Minibinder design against a UspA domain-containing protein

This site, on a UspA domain-containing protein from Alphaproteobacteria, posed a mixed chemical problem: a strand edge with backbone groups available for hydrogen bonding, nonpolar side chains beside it, and opposite charges on its flanks. All structures and binding outcomes described here were computed, not measured.

Target sequence: MNKELNFLVVLDDSEEMFKALKYAALRSVRTNGRVAILYTFDTLDFSHWKAVEDIAEAESRDEAESKIEKYENFVLKFTDRKPKKFIMKGDRIECIIDFLNSNKFISNFVLAASSSNTGPGQLITSFTGKHRSKIKVPITIIPSDLSEEEIDNLS

Starting binder, 63 residues: DEEERTIKISAGGLEVELRIGPNYTLYIKDGDFRAEVISSSLKELLRLAKAIIKNILEDERKQ

Predicted starting complex, target first:
Amino acid sequence: MNKELNFLVVLDDSEEMFKALKYAALRSVRTNGRVAILYTFDTLDFSHWKAVEDIAEAESRDEAESKIEKYENFVLKFTDRKPKKFIMKGDRIECIIDFLNSNKFISNFVLAASSSNTGPGQLITSFTGKHRSKIKVPITIIPSDLSEEEIDNLS
Amino acid sequence: DEEERTIKISAGGLEVELRIGPNYTLYIKDGDFRAEVISSSLKELLRLAKAIIKNILEDERKQ
């Protein structure tokens, strides 16, 4: 009996992130599930200047809404199922932990490796190290050098 | 799936399994923790897996 699998991708503006997003979309089709897209933003340390903080937050939310629409349109190239879309304010790592613990419908956490020579990237390092015990979903890691065709062939 | 080979590897108490088929998949299990690395390139997969395994083992030693 096949279970619907839902795949989380955390958004940034990297080219690697689009590879994770495409992989997640294709896998969701095969498992009759959906992509979940999480965008996080953090406010700068303006807490003692409330008016400045309010302006910065409003601008960040506008940017997040614009980016989420762009990424939704990208996902819809590969599936006819609308992704579930989420915006959270706060520390990115803490947001992800809170999100996964609060949203049990997520089956898998998909991450793309950084193209940097110094390591696989912040999220991979964090969730295979210090924060490894804080999430309960499997992690799927996609290398940064995959072509579009290679991602099509990954099942 | 066709012509697939599986190599089981122990690394410092971690259960590591490399599946070799049309693509390469490396699975890492440590208690309830589960991760997989998927690539069409064995070299890139092993580079990433080595970094991940090192990170896990170093964090465990701090306990």

The binder's fourth strand paired with target Ile139 and Ile141, while its helix ran from target Pro143 and Asp145 past Thr128 to Arg132. Each round applied several swaps to the working design, the best binder up to that point.

Round 1. For Glu44Met/Ile52Val/Asp59Leu, predicted binding worsened. All three swaps lay in the helix. The shorter Val52 kept target Thr128 but no longer reached Ile124 or Ile141, and Leu59 gave up a salt bridge to target Arg132. Met44 removed a like charge near target Asp145 but lost Pro143. The losses probably outweighed any relief of repulsion.

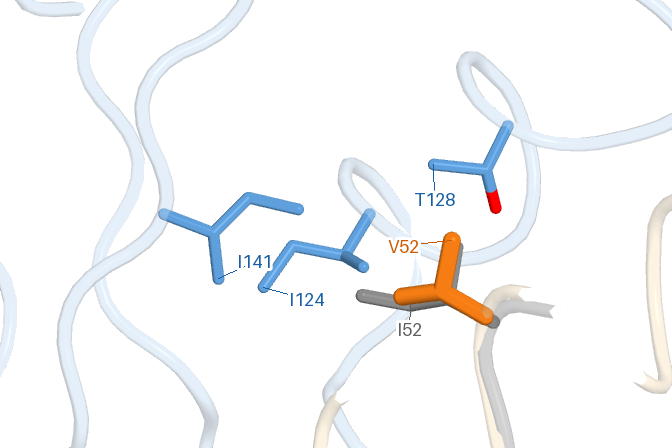
Ile52Val beside target Ile124, Thr128 and Ile141, with the old side chain gray, the new one orange and target residues blue. Here and below, any dashes link polar atoms that lie close in one sampled model; the description keeps to bonds found in a majority of the models.

Round 2. The verdict on Asp59Ala/Glu60Leu was a weaker predicted binder. Both helix carboxylates had formed salt bridges with target Arg132, which nonpolar replacements could not do. The variant had no reliable placement, so the role of the lost charges remained an inference.

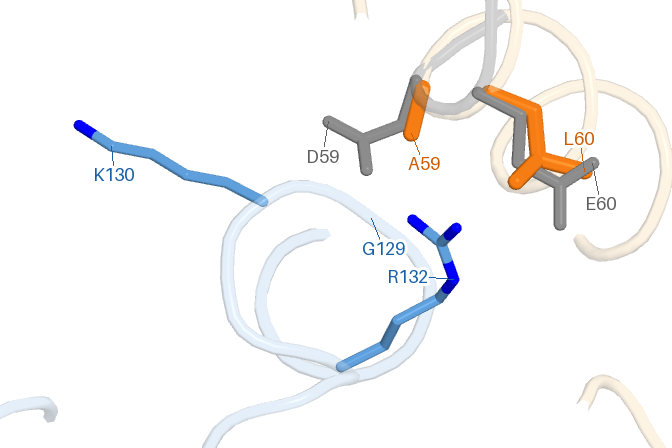
Asp59Ala/Glu60Leu near target Gly129, Lys130 and Arg132.

Round 3. Under Val37Trp/Glu44Asp/Glu60Asn, modelled affinity moved sharply downward, and the binding position became uncertain. Strand residue Val37 had only grazed target Ile141, and a bulky indole may not have fitted there. The helix swaps shortened the acid beside target Pro143 and Asp145 and removed a charge paired with Arg132.

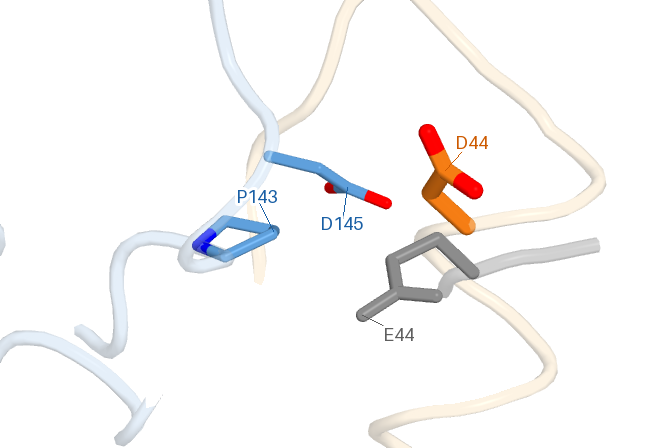
Glu44Asp beside target Pro143 and Asp145.

Round 4. In our computational screen, Glu36Lys/Leu48Val/Asn55Asp/Ile56Tyr was predicted to weaken binding greatly. On the strand, Glu36 had hydrogen-bonded to target Thr140. On the helix, Leu48 had covered target Ala113 and Pro143, while Asn55 and Ile56 had met target Thr128. Charge and size changed together, and no dependable complex emerged to separate their effects.

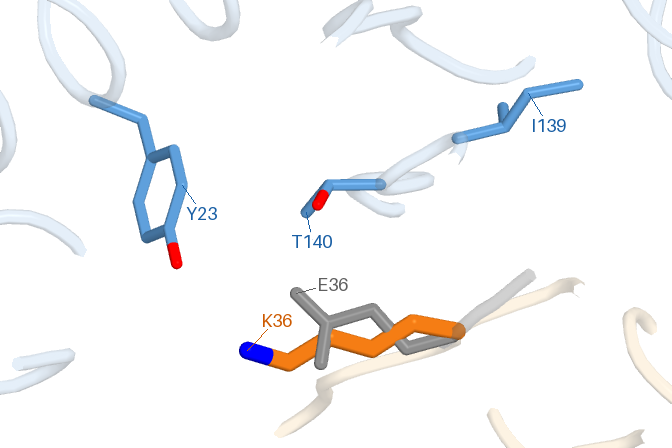
Glu36Lys, overlaid on the earlier design's pose, near target Tyr23, Ile139 and Thr140.

Round 5. For Phe33Trp/Asn55Ile, predicted binding improved. Strand residue Trp33 kept the contacts with target Thr128 and Arg132, reached Ile139, and hydrogen-bonded to the Phe127 backbone, presumably through the ring NH that phenylalanine lacks. Helix residue Ile55 traded hydrogen bonds to target Thr125 and Thr128 for packing against both and Pro120. Binder Arg34 lost contact with target Pro138. Either swap could have supplied the gain, and both entered the working design.

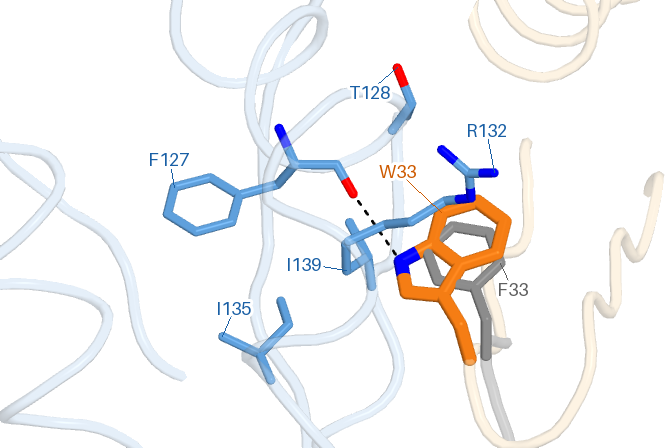
Phe33Trp among target Phe127, Thr128, Arg132 and Ile139.

Round 6. The verdict on Arg34Ala/Glu36Ser/Ser39Leu was a much weaker predicted binder, with no trustworthy placement. Two swaps shortened side chains where the binder's backbone had paired with target Ile139 and Ile141, and the third added bulk against Pro143. A less stable strand or crowding might have been responsible.

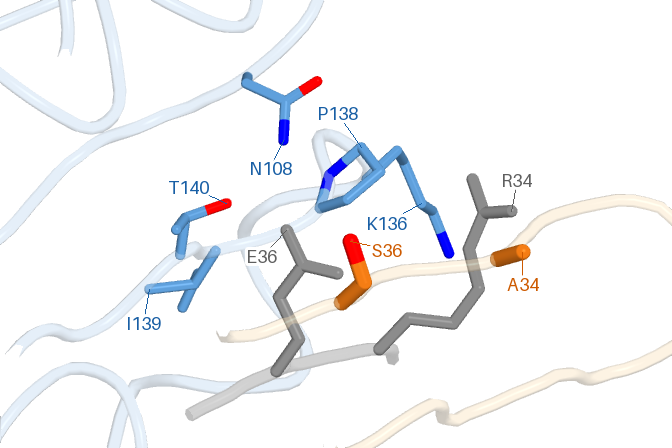
Arg34Ala/Glu36Ser, overlaid on the earlier design's pose, near target Pro138, Ile139 and Thr140.

Round 7. Under Arg34Met/Glu36Lys, computed affinity moved downward. The strand pairing survived, Met34 touched target Pro138, and binder Ala35 gained contact with target Ile139. Lys36 still lay against target Thr140 but no longer hydrogen-bonded to it. The charge reversal was a possible cause, though it was not separated from the methionine swap.

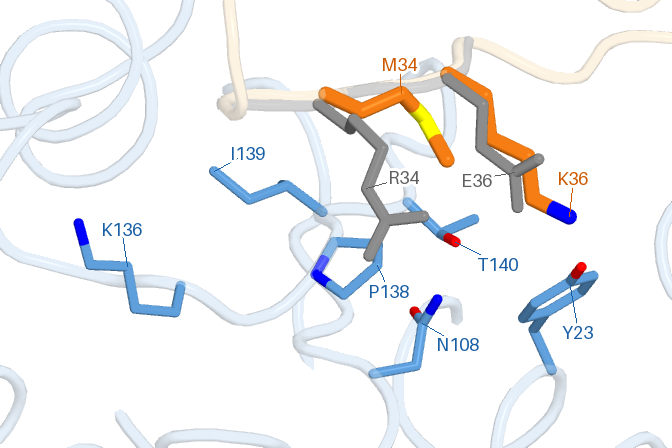
Arg34Met/Glu36Lys opposite target Pro138, Ile139 and Thr140.

Round 8. Ile20Met/Leu45Ala was predicted to leave binding about unchanged and was not kept. Neither position, in the second strand and the helix respectively, made steady target contact before or after. Elsewhere, binder Ala35 gained target Ile139, while binder Ile55 and Ile56 lost target Pro120 and Thr128, respectively.

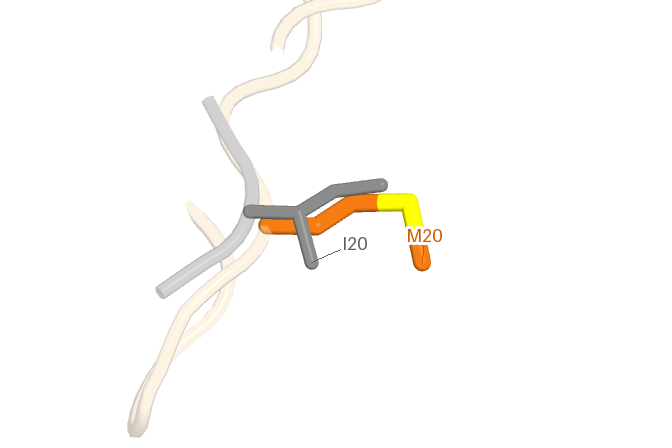
Ile20Met, with no target residue near enough to draw.

Round 9. For Arg34Val/Glu36Leu/Ile38Val, predicted binding roughly held, and the working design stayed as it was. All three strand positions retained their backbone hydrogen bonds. Val34 gained target Pro138, Leu36 and Val38 lost target Thr140, and binder Ile52 lost target Ile124. The hydrogen bond to Thr140 therefore seemed dispensable, making its loss alone a poor explanation for round 7.

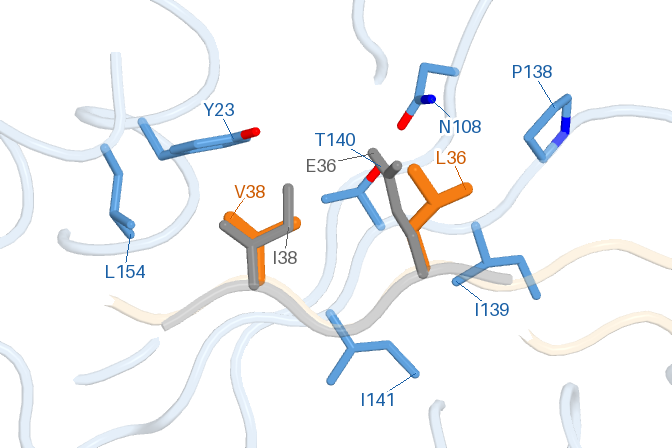
Glu36Leu/Ile38Val near target Ile139, Thr140, Ile141 and Leu154.

Round 10. The verdict on Glu36Leu/Leu48Pro/Ile55Thr/Asp59Glu was a severe predicted impairment, without a dependable bound structure. Leu36 had been tolerated in round 9, which pointed toward the helix swaps. Proline tends to disrupt helices, and here it replaced a leucine covering target Ala113, Ile141 and Pro143. Thr55 also offered less nonpolar surface, and Glu59 lengthened a partner of target Arg132.

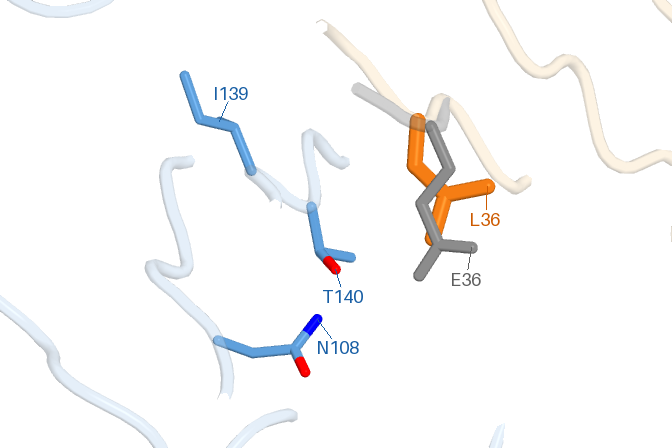
Glu36Leu, overlaid on the earlier design's pose, near target Asn108, Ile139 and Thr140.

Round 11. Under Ala35Ile/Ile52Leu/Asp59Tyr, modelled affinity fell steeply. The larger strand residue Ile35 reached target Thr128 and Ile141, but helix residue Leu52 lost target Ile124 and Thr128. Tyr59 lay against target Gly129 and Lys130, forfeiting the Arg132 salt bridge. Binder Trp33 also lost target Phe127 and Ile139, and binder Leu48 lost target Ile141, suggesting that the new shapes disturbed neighbouring packing.

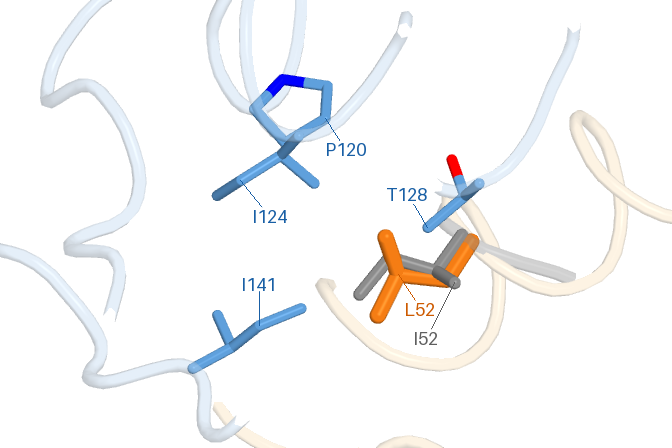
Ile52Leu among target Pro120, Ile124, Thr128 and Ile141.

Round 12. In our screen, Leu14Val/Leu26Val/Ala49Ser/Glu60Ile was predicted to strengthen binding, and all four swaps were carried forward. The first three, in the second strand, third strand and helix, had no steady target contact. Ile60 lost a salt bridge and only brushed target Arg132, while binder Ala35 gained target Ile139. These contacts did not readily explain the improvement.

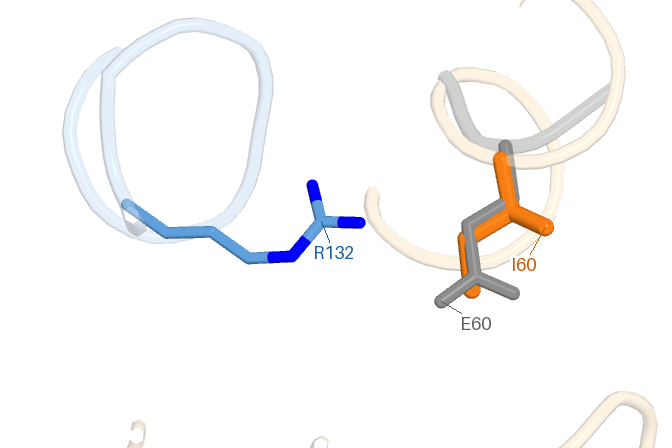
Glu60Ile beside target Arg132.

Round 13. For Asn23Leu/Val37Leu, predicted binding worsened. Loop residue Leu23 still touched target Leu154 but lacked the amide to hydrogen-bond with the Asn153 backbone. Strand residue Leu37 settled against target Ile141 as binder Ile52 lost that contact and binder Ala35 lost target Ile139. The extra bulk may simply have displaced existing packing.

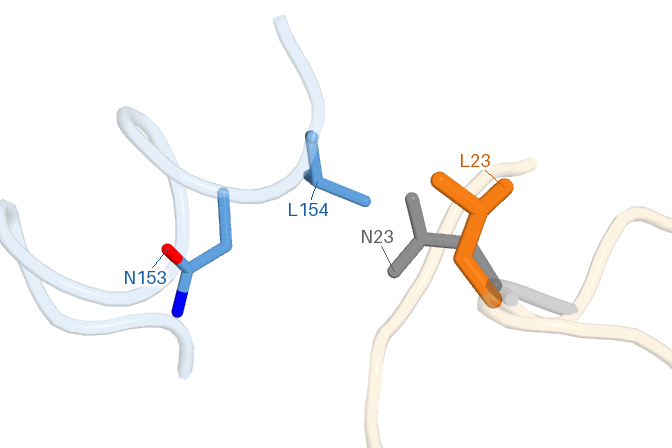
Asn23Leu beside target Asn153 and Leu154.

Round 14. The verdict on Glu15Asp/Asp30Val/Ile55Thr was a weaker predicted binder. In the working design, third-strand Asp30 formed a salt bridge with target Arg132, which Val30 scarcely reached. Thr55 touched target Thr128 in place of Pro120 and Thr125, and binder Trp33 lost its bond to target Phe127. Position 15 stayed off the interface, so the other two swaps were likelier causes.

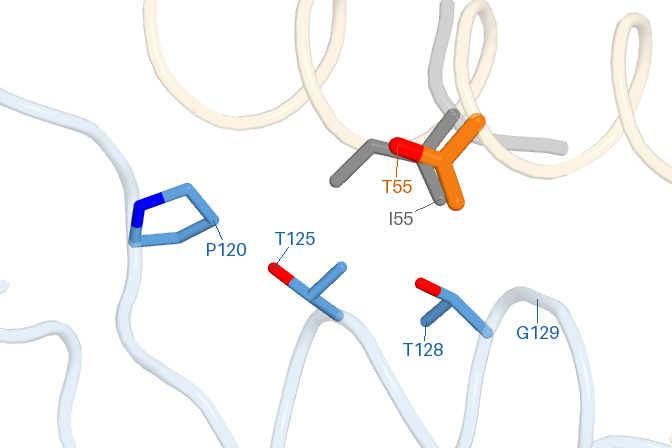
Ile55Thr near target Pro120, Thr125 and Thr128.

Round 15. Under Ala35Asp/Ser40Pro/Glu44Leu/Leu48Tyr, expected affinity moved downward, and the binder was modelled on another surface. Its new Leu44 and Tyr48 gathered around target Thr43 and Leu44, away from Pro143. A charge facing target Ile139, a proline unable to donate a hydrogen bond to Glu150, and a large ring beside Ala113 could each have disfavored the original site.

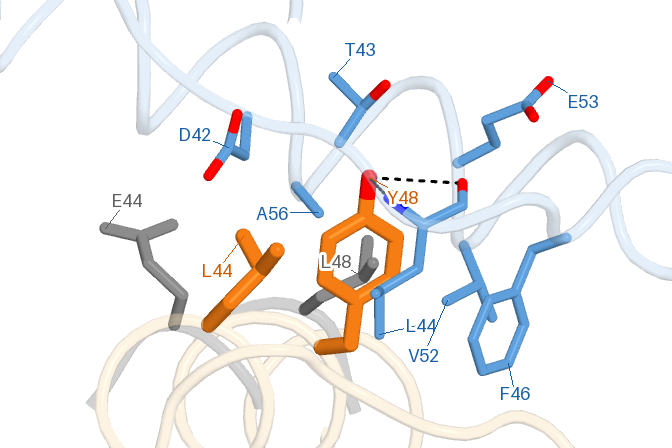
Glu44Leu/Leu48Tyr, with the old binder overlaid on the new pose, near target Asp42, Thr43, Leu44 and Phe46.

Round 16. Trp33Thr/Glu44Asn was predicted to weaken binding greatly, and the variant could not be placed reliably. Threonine was probably too small to replace an indole that bonded to target Phe127 and spanned Thr128, Arg132 and Ile139. Asn44, at the helix position facing target Pro143 and Asp145, may also have contributed.

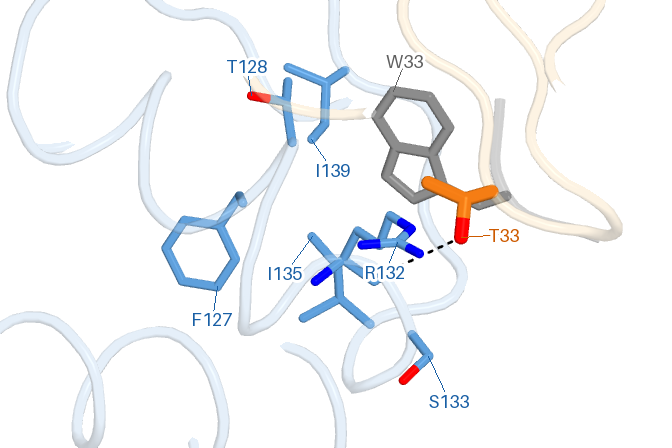
Trp33Thr among target Phe127, Thr128, Arg132 and Ile139.

Round 17. For Glu36Ala/Ser39Arg/Leu48Met/Ile60Leu, predicted binding worsened markedly, leaving no credible complex to inspect. Ala36 trimmed the paired strand, Arg39 put a long charged chain where serine had met target Pro143, and Met48 replaced branched packing against target Ala113, Ile141 and Pro143. Any of these might have mattered more than the peripheral position 60.

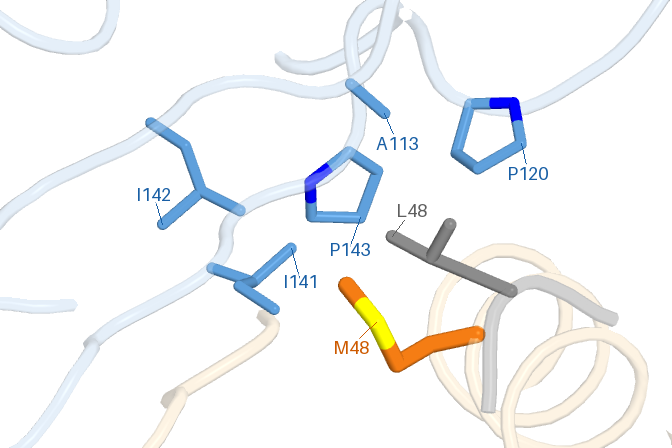
Leu48Met, overlaid on the earlier design's pose, near target Ala113, Ile141 and Pro143.

Round 18. The verdict on Ser40Thr/Lys43Glu/Lys62Ala was a stronger predicted binder, and all three swaps were kept. Loop residue Thr40 preserved the hydrogen bond to target Glu150 and added packing against Glu150 and Leu154, plausibly through its extra methyl group. Binder Ala35 lost target Ile139. The two helix positions made no steady target contact, but removing their positive charges could also have helped.

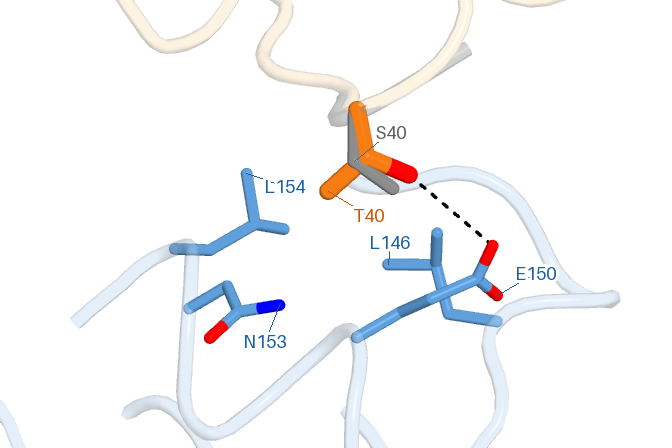
Ser40Thr near target Leu146, Glu150, Asn153 and Leu154.

Round 19. Under Glu36Gln/Ile38Val/Glu44Lys/Ile56Thr, modelled affinity hardly moved, and the swaps were not kept. Gln36 reproduced the glutamate's contacts, while Val38 exchanged target Thr140 for Tyr23. Lys44 replaced a like-charge encounter with a hydrogen bond to the target Asp145 backbone and a salt bridge to Glu150. Thr56 traded packing on target Thr128 for a bond to its backbone and contact with Arg132. The cost of shedding water may have offset these new polar bonds.

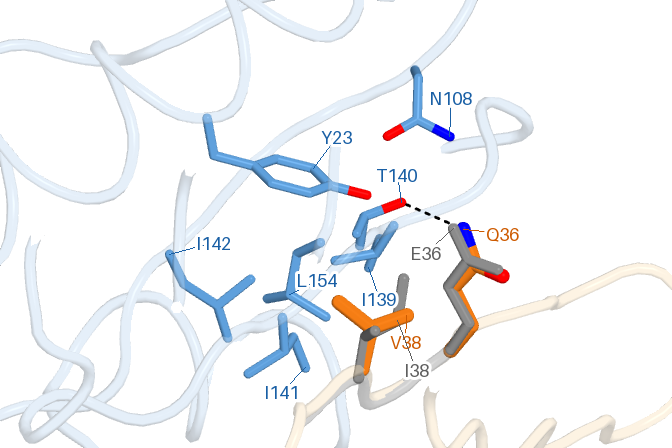
Glu36Gln/Ile38Val near target Tyr23, Thr140, Ile141 and Leu154.

The best design overall came from round 18 and was predicted to bind far better than the start. It carried Leu14Val/Leu26Val/Phe33Trp/Ser40Thr/Lys43Glu/Ala49Ser/Asn55Ile/Glu60Ile/Lys62Ala, and its interface was modelled with confidence.

Final sequence: DEEERTIKISAGGVEVELRIGPNYTVYIKDGDWRAEVISTSLEELLRLSKAIIKIILEDIRAQ

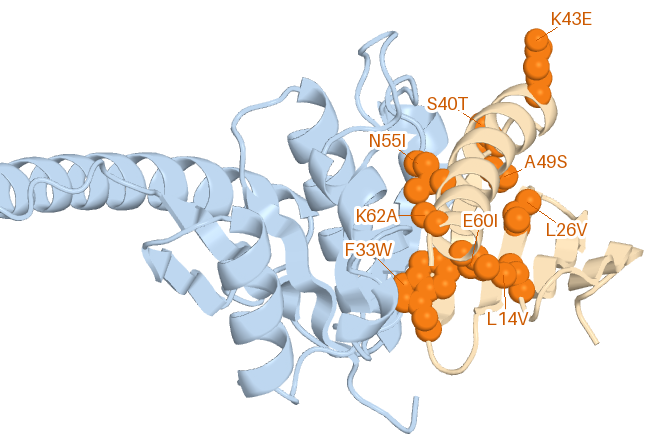
The final complex, with the target pale blue, the binder pale orange and side chains that differ from the start as orange spheres.

The predictions favored a binder strand whose positions 34, 36 and 38 paired with the backbone of target Ile139 and Ile141. Valine at 34 or 38 and leucine or glutamine at 36 were tolerated. Around that strand, they favored tryptophan at 33 for packing and hydrogen bonding, a small hydroxyl-bearing residue such as threonine at 40, and an amide at 23. On the helix, the favored designs used branched nonpolar Leu48, Ile52 and Ile55 to cover the target's adjoining surface. Binder Asp30 and Asp59 paired with target Arg132, whereas the acid at 60 was dispensable.

The predictions disfavored variants with lysine or very small residues at 36, larger residues at 35, 37 or 39, a small residue at 33, polar residues at 55, or replacements for binder Leu48, Ile52 or Asp59. Because every round combined swaps, these preferences for individual positions remained inferences.